# Tuning a nanobody against a Tistrella acyl carrier protein

The surface this nanobody covers on the Tistrella acyl carrier protein is mostly helical, with a serine and several hydrophobic side chains in the middle and arginines on either flank.

Target: MTTTETWQRAISDWIVENYRRRHGGDPGPVDLDTDIIESRILDSLSIMNFVAFLEELVEREIDIAKIDIENMRTIRRIRDGVLGEVA

Starting nanobody: QVQLQESGGGLVQAGGSLRLSCAASGTIPSDSDDGWYRQAPGKEREFVAAIYSDGTTDYADSVKGRFTISRDNAKNTVYLQMNSLKPEDTAVYYCAVFNLDRREFKLLAYWGQGTQVTVSS

This is the structural model for those sequences.
């Protein structure tokens, strides 16, 4: 798998596992274009923990106060925007 | 506009208990989530526990079954009851309040100053 494909899978897995821990069941369909912010799949504290996960995944610090949350609304935007700037 | 003050830290022997408090001042949106994080020397800050706006809770695996987070909305205070403490729980503990401002697409994060917890063997 490419680095981008590896990140995409890790991101999807984290979101699903976080939802299971939070709510005891699976989220609805979570694909590349699912709006994980408007759907409230991720709440505000989960977003903070998610950024920490992303930092570990890419091995660099991410300042969420300087990231446009619009670029975190979907897995595609995270993969291509937030993490794509690293590659 | 939101200020957080932790209290209840200190020195305790292994197996003991402490109760941390986090008092908030100012206006906190009702859809905010509350959390506790900790940082040991030479380590990154790590998640400990959360109580979400809907009242559900979550815990790091390392503290599950020993720590309990709770919230008293009338007192605007979040608590962390820590039982069966171990030397590896030694850290500065921080409370935090998070809110996603969906109009501005900003994560608002408010942190306390931290309180030291030291667990002696």
């Amino acid at each position: 798998m490419t680095t981008t494909e590896t990140w995409q899978r890790a991101i999807s897995d984290w979101i699903v596992e976080n939802y299971r821990r939070r709510h005891g069941g699976d989220p609805g369909p979570v694909d590349l274009d699912t709006d994980i912010i408007e759907s409230r799949i991720l709440d505000s504290l989960s977003i903070m923990n998610f950024v920490a996960f992303l930092e570990e995944l890419v091995e660099r610090e991410i300042d969420i106060a300087k990231i446009d949350i619009e670029n975190m609304r979907t897995i595609r935007r995270i993969r291509d925007g937030v993490l794509g700037e690293v590659a | 506009q939101v200020q957080l003050q932790e209290s209840g830290g200190g020195l305790v022997q292994a197996g003991g208990s402490l109760r941390l408090s986090c008092a908030a001042s100012g206006t906190i949106p009702s859809d905010s989530d509350d959390g506790w994080y900790r940082q040991a020397p030479g380590k990154e800050r790590e998640f400990v526990a959360a109580i979400y706006s809907d009242g559900t809770t979550d815990y790091a695996d390392s503290v599950k079954g020993r720590f309990t987070i709770s919230r008293d909305n009338a007192k605007n205070t979040v608590y962390l009851q820590m039982n069966s403490l171990k030397p590896e729980d030694t850290a500065v503990y921080y409370c935090a309040v998070f809110n996603l401002d969906r109009r501005e697409f900003k994560l608002l994060a408010y942190w306390g100053q931290g309180t030291q917890v030291t667990v002696s063997s």

The structures and the direction of every binding change are computed, with no measurement to confirm them. Numbering runs sequentially along each chain rather than following an antibody scheme.

At the start, the binder's D33 and F98 hydrogen bond to target S44 and lie against target L45. CDR2 faces target R21 and R22, while CDR3 reaches across to target I69, E70 and R73. Each round mutates the template, meaning the best design so far.

## CDR3 and the CDR2 flank

Round 1 combines F98H, L100R and F105V, and predicted target engagement falls sharply. In the template, these CDR3 residues cover target S44, L45 and M48 (F98), S44 and I47 (L100), and I69, E70 and R73 (F105). The variant cannot be placed reliably. Losing so much hydrophobic surface is a plausible cause, though no single mutation can be blamed.

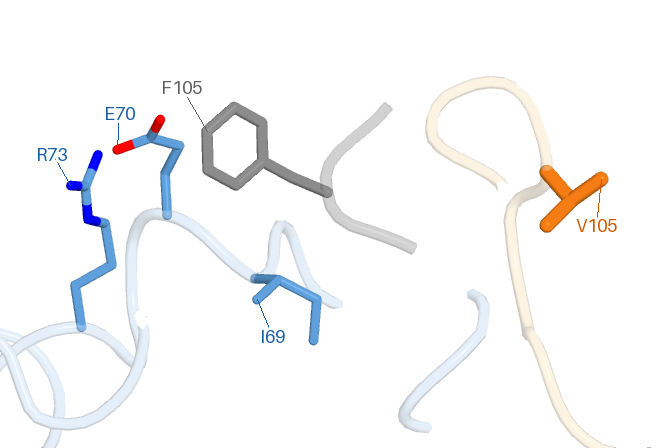
F105V, overlaid on the earlier pose near target I69, E70 and R73, with the old side chain gray, the new one orange and target residues blue. Throughout, dashed lines are the polar contacts of just the one model drawn; the text goes by what most predictions agree on, which may be fewer bonds.

Round 2 brings Y52I, D58R and R102W, which make a poorer predicted binder. Y52 normally rests against target R22, D43 and L45, D58 forms a salt bridge with target R21, and R102 hydrogen bonds to the backbone of target I37. An arginine at 58 could repel R21, but the variant's placement is too uncertain to tell.

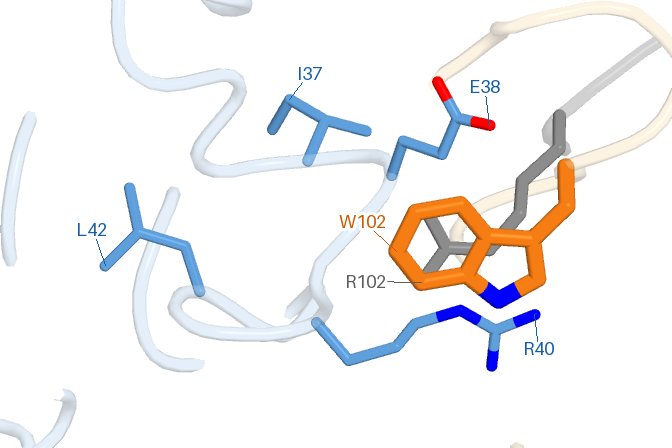
R102W with target I37, E38, R40 and L42.

Round 3 is A50G, and modelled affinity seems unchanged. Without its methyl group, this CDR2 position only grazes target L45. The binder's framework Y37 picks up contact with that leucine, which may compensate. The template stays.

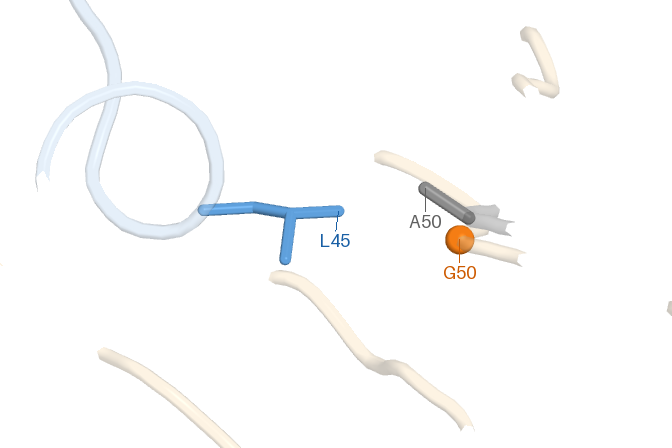
A50G beside target L45.

With D58Q in round 4, predicted binding stays level. The salt bridge to target R21 gives way to light contact with target N18 and R21. Apparently that ion pair adds little, as is common where water competes for the charges.

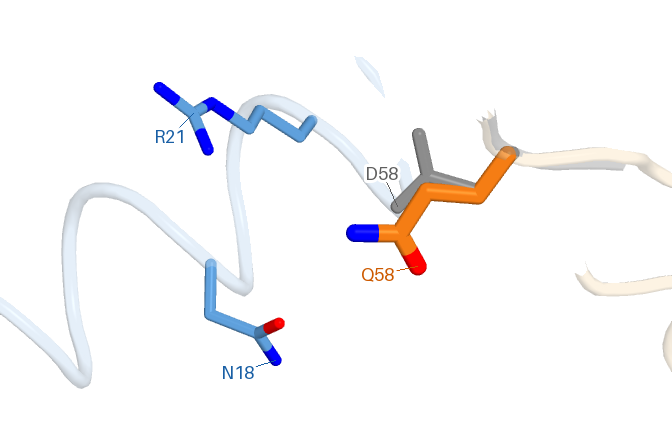
D58Q near target N18 and R21.

## The CDR3 patch and its neighbours

Round 5, F105M, is predicted to help binding. The phenylalanine sits against target I69, E70 and R73, whereas methionine keeps I69 and R73 and reaches target I37. A flexible hydrophobic chain probably follows this surface better than a rigid ring. M105 joins the template.

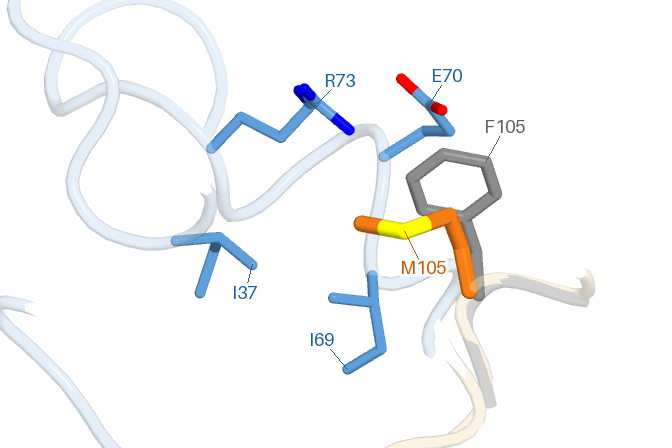
F105M among target I37, I69, E70 and R73.

Round 6 tries N99H, with computed affinity similar to the template's. Both asparagine and histidine merely brush target S44, so this CDR3 side chain seems to have little to do at the interface. It is not adopted.

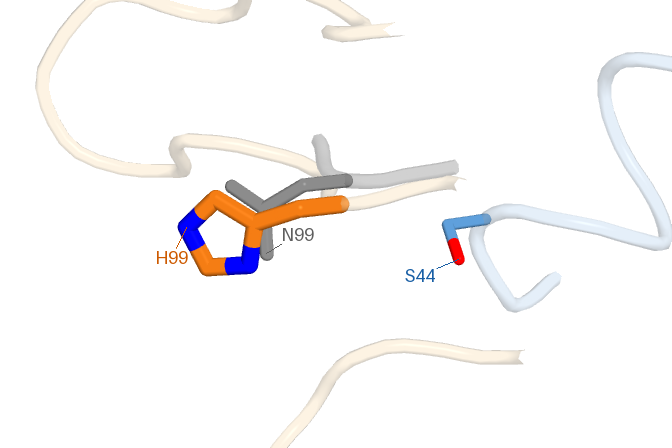
N99H next to target S44.

Round 7 combines A50V, D58P and L100R, and predicted engagement is greatly reduced. No dependable binding arrangement emerges. Valine could crowd target L45, proline removes the charge facing target R21 and constrains the backbone, and arginine puts a charge where L100 meets target I47 and I69. L100R is shared with round 1, which makes it a suspect without isolating it.

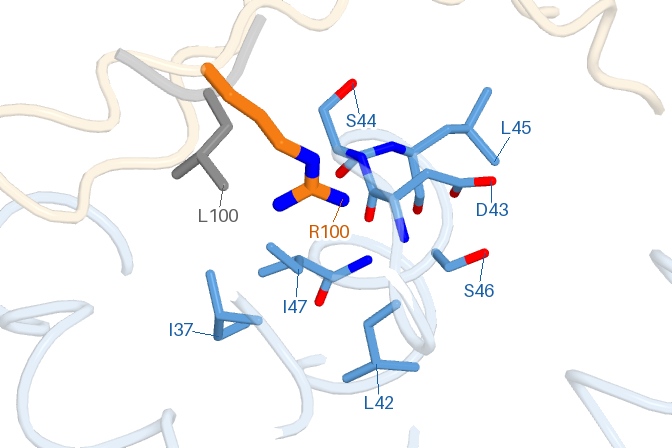
L100R, overlaid on the earlier pose, with target I37 and the stretch from L42 to I47.

## Around target S44 and M48

In round 8, D34T, N99H and L107Y together give a better predicted binder. Positions 34 and 99 remain marginal, skimming target L45 and S44 respectively. At 107, leucine offers only nonpolar contact with target S44, I47, M48 and I64. Tyrosine keeps most of that and hydrogen bonds to the backbone of S44 and M48. It is the likeliest contributor, although it is not tested alone. All three mutations go into the template.

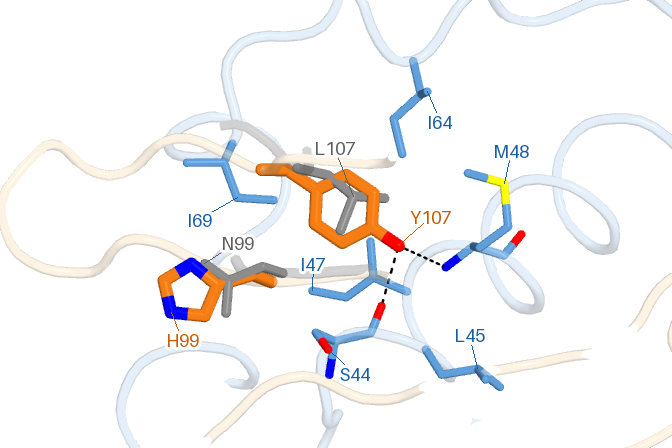
L107Y and N99H with target S44, L45, I47, M48, I64 and I69.

Round 9 tries D33Y, T56W and Y107L, and modelled affinity looks far lower. The complex has no trustworthy geometry. The mutations replace D33, which hydrogen bonds to target S44 and L45, T56, which bonds to target R22, and the tyrosine just gained. Lost polar anchors and added bulk could both contribute.

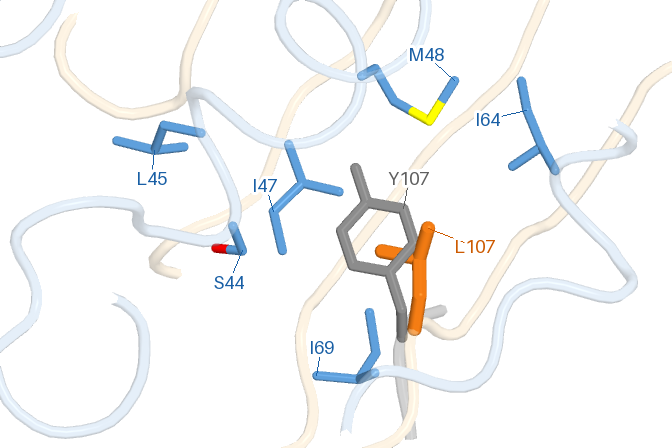
Y107L with target S44, I47, M48 and I64 and their neighbours.

Given R103E, E104V and Y107L in round 10, predicted binding drops. Positions 103 and 104 have no lasting target contact before or after. Leucine at 107 still meets target S44 and I47 but gives up the backbone hydrogen bonds and target I64. That is the visible loss, though the other two mutations could affect the loop's shape or charge.

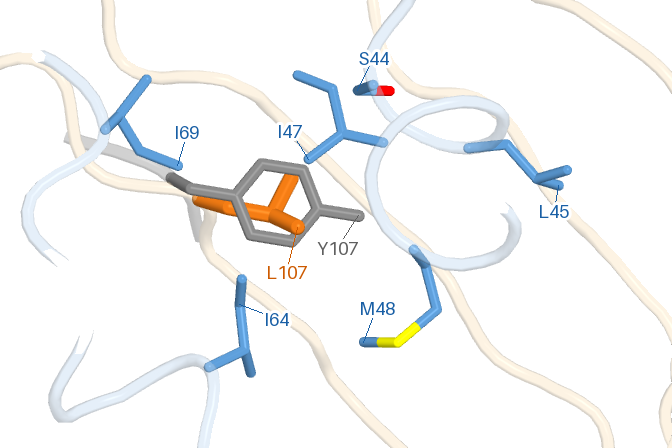
Y107L beside target S44, I47 and I64, with nearby residues.

Round 11, F98V alone, is predicted to hurt binding. Valine still touches target S44, L45 and M48, and the binder's Y37 gains contact with M48, but the hydrogen bond from the backbone of 98 to target S44 disappears. Since a side chain swap leaves those backbone atoms available, the ring may be helping to position them on this template. F98 stays.

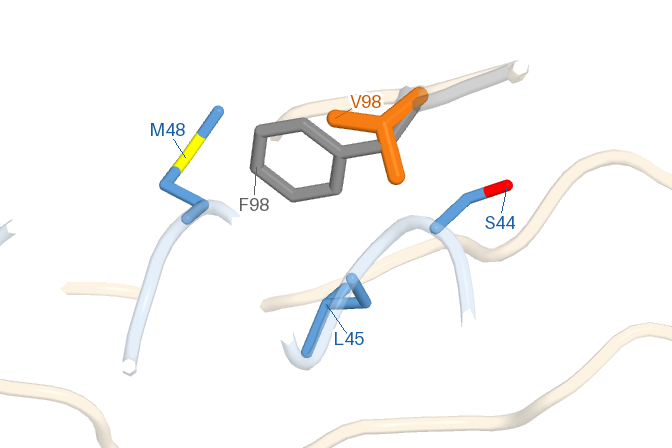
F98V against target S44, L45 and M48.

Round 12 is A109S, and computed affinity is about the same. Alanine only just reaches target M48, and serine makes no consistent contact. This end of CDR3 looks peripheral, and the template is unchanged.

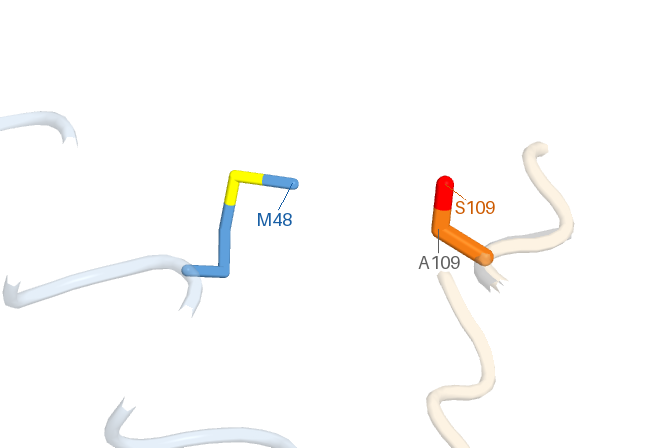
A109S near target M48.

## Target L45 and the CDR3 contacts

Round 13 returns to A50G, and predicted engagement improves. Glycine again has little contact with target L45, but now the binder's framework F47 settles against that leucine, while the salt bridge between binder D54 and target R22 is lost. Removing the methyl may permit a slightly different seating. The same mutation is neutral in round 3, so the benefit seems to depend on the rest of the binder. G50 is carried forward.

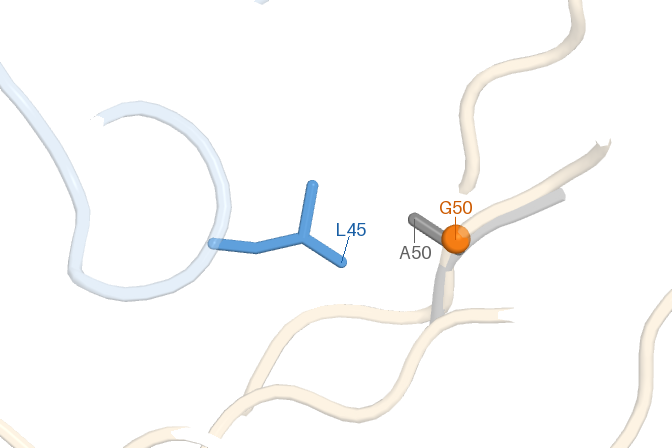
A50G next to target L45.

Round 14 combines F98V, R103K and Y107L, giving a roughly equivalent predicted binder. V98 and L107 keep their nonpolar contacts but lose the hydrogen bonds to target S44 and M48, and K103 stays off the target. Binder D33 also loses a bond to S44, and R102 one to target L42. Meanwhile, binder Y37 replaces F47 against target L45, and D54 and D58 engage target R22.

Those gains might offset the losses, but the contacts don't really explain the tie. It shows that the value of F98 and Y107 depends on context. The template stays.

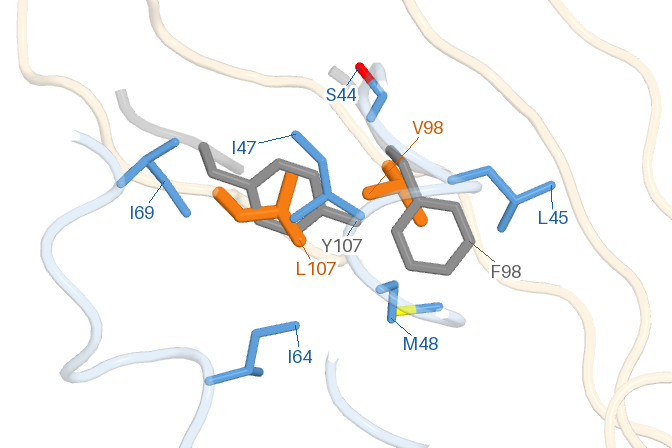
Y107L and F98V with target S44, L45, I47, M48, I64 and I69.

Round 15 makes E104V, M105F and Y107L, and modelled affinity appears much lower. V104 stays clear of the target, and F105 touches the same target residues that M105 does here: I37, I69, E70 and R73. L107 loses the backbone hydrogen bonds and trades target I47 and I64 for I69, while binder L100 picks up I47. Binder W111 leaves target M48, and binder E44 comes near the like-charged target E61. Undoing two previously adopted mutations fits the direction of the result, but their shares cannot be separated.

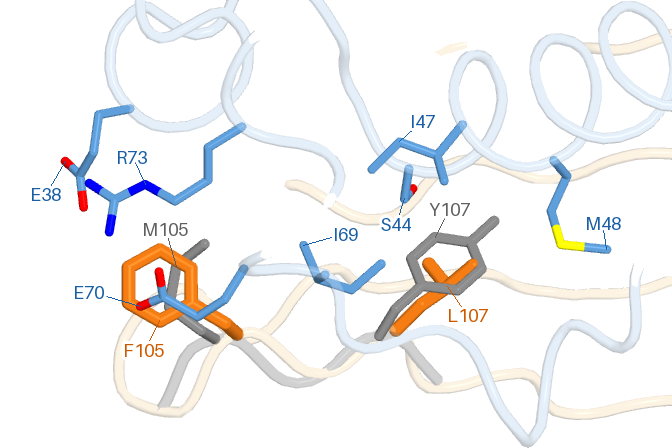
M105F and Y107L with target E38, S44, I47, M48, I69, E70 and R73.

With L100D in round 16, predicted binding plunges, and the variant finds no convincing fit. The leucine makes only light contact with target I37, S44, I47 and I69 in this template, but those surroundings are largely hydrophobic. Putting a charge there probably costs hydration with no partner to repay it, which would also fit both L100R variants.

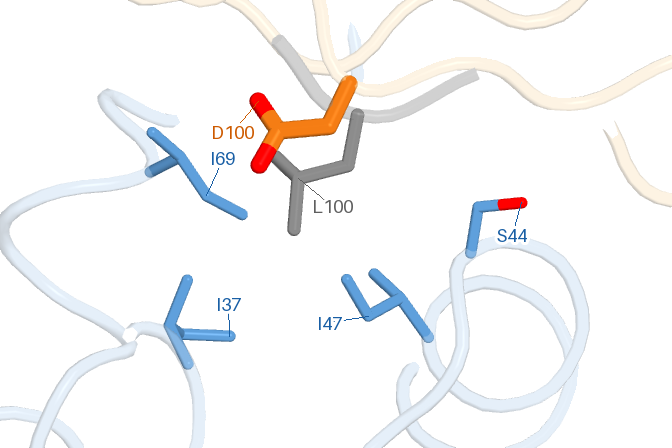
L100D, overlaid on the earlier pose, near target I37, S44, I47 and I69.

## The arginine edge

Round 17, D58E, seems not to matter for predicted binding. The longer acid keeps the salt bridge to target R21. Binder D54 pairs with target R22 again, and binder D33 is no longer close to the like-charged target D43, yet neither shift brings a net gain. D58 stays.

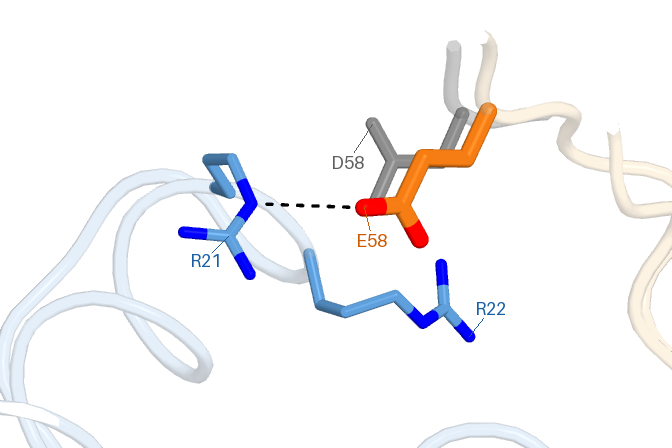
D58E with target R21 and R22.

Round 18 repeats D58Q on the current template, and computed affinity is again similar. Glutamine gives up the salt bridge for glancing contact with target N18 and R21, while binder D54 pairs with target R22. As in round 4, the charge at 58 looks dispensable.

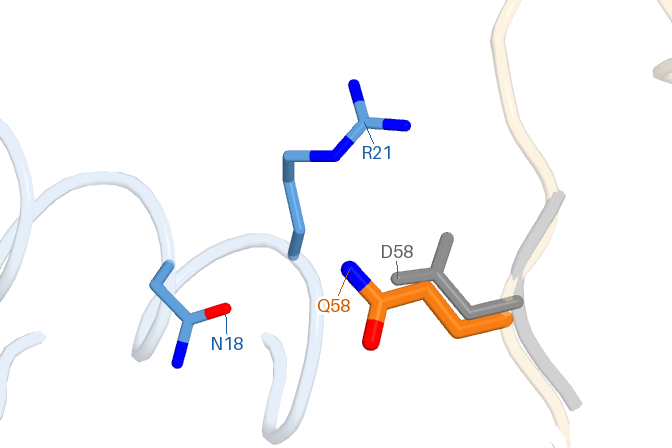
D58Q beside target N18 and R21.

## What this target wants from a binder

The best design comes from round 13 and carries D34T, A50G, N99H, F105M and L107Y. It is predicted to bind far better than the starting nanobody, with moderate confidence in the modelled interface.

Final nanobody: QVQLQESGGGLVQAGGSLRLSCAASGTIPSDSDTGWYRQAPGKEREFVAGIYSDGTTDYADSVKGRFTISRDNAKNTVYLQMNSLKPEDTAVYYCAVFHLDRREMKYLAYWGQGTQVTVSS

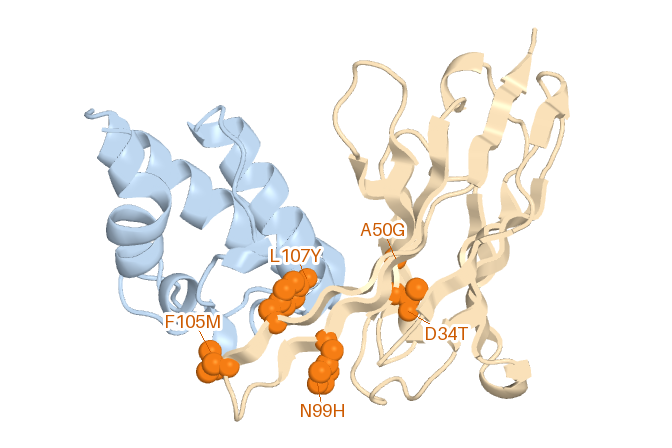
The final complex, with the target pale blue, the binder pale orange and the side chains that differ from the start as orange spheres.

The predictions favor a binder that covers target S44, L45, I47 and M48 with nonpolar surface and hydrogen bonds. That means an aromatic F98, a tyrosine at 107 that can bond to the target backbone, and a small polar D33, although the evidence for 33 and 107 comes from combined mutations. Position 50 does best small, with glycine apparently leaving room for the framework to meet target L45. At 105, flexible methionine is preferred to phenylalanine over target I37, I69 and R73.

Binder Y52, T56 and R102 hold the flanks, but are never tested individually. Position 58 accepts aspartate, glutamate or glutamine, and the swaps at 99 and 109 make little difference. The clearest thing to avoid is a charge at 100, where the predictions favor keeping a hydrophobic side chain, however light its contacts look.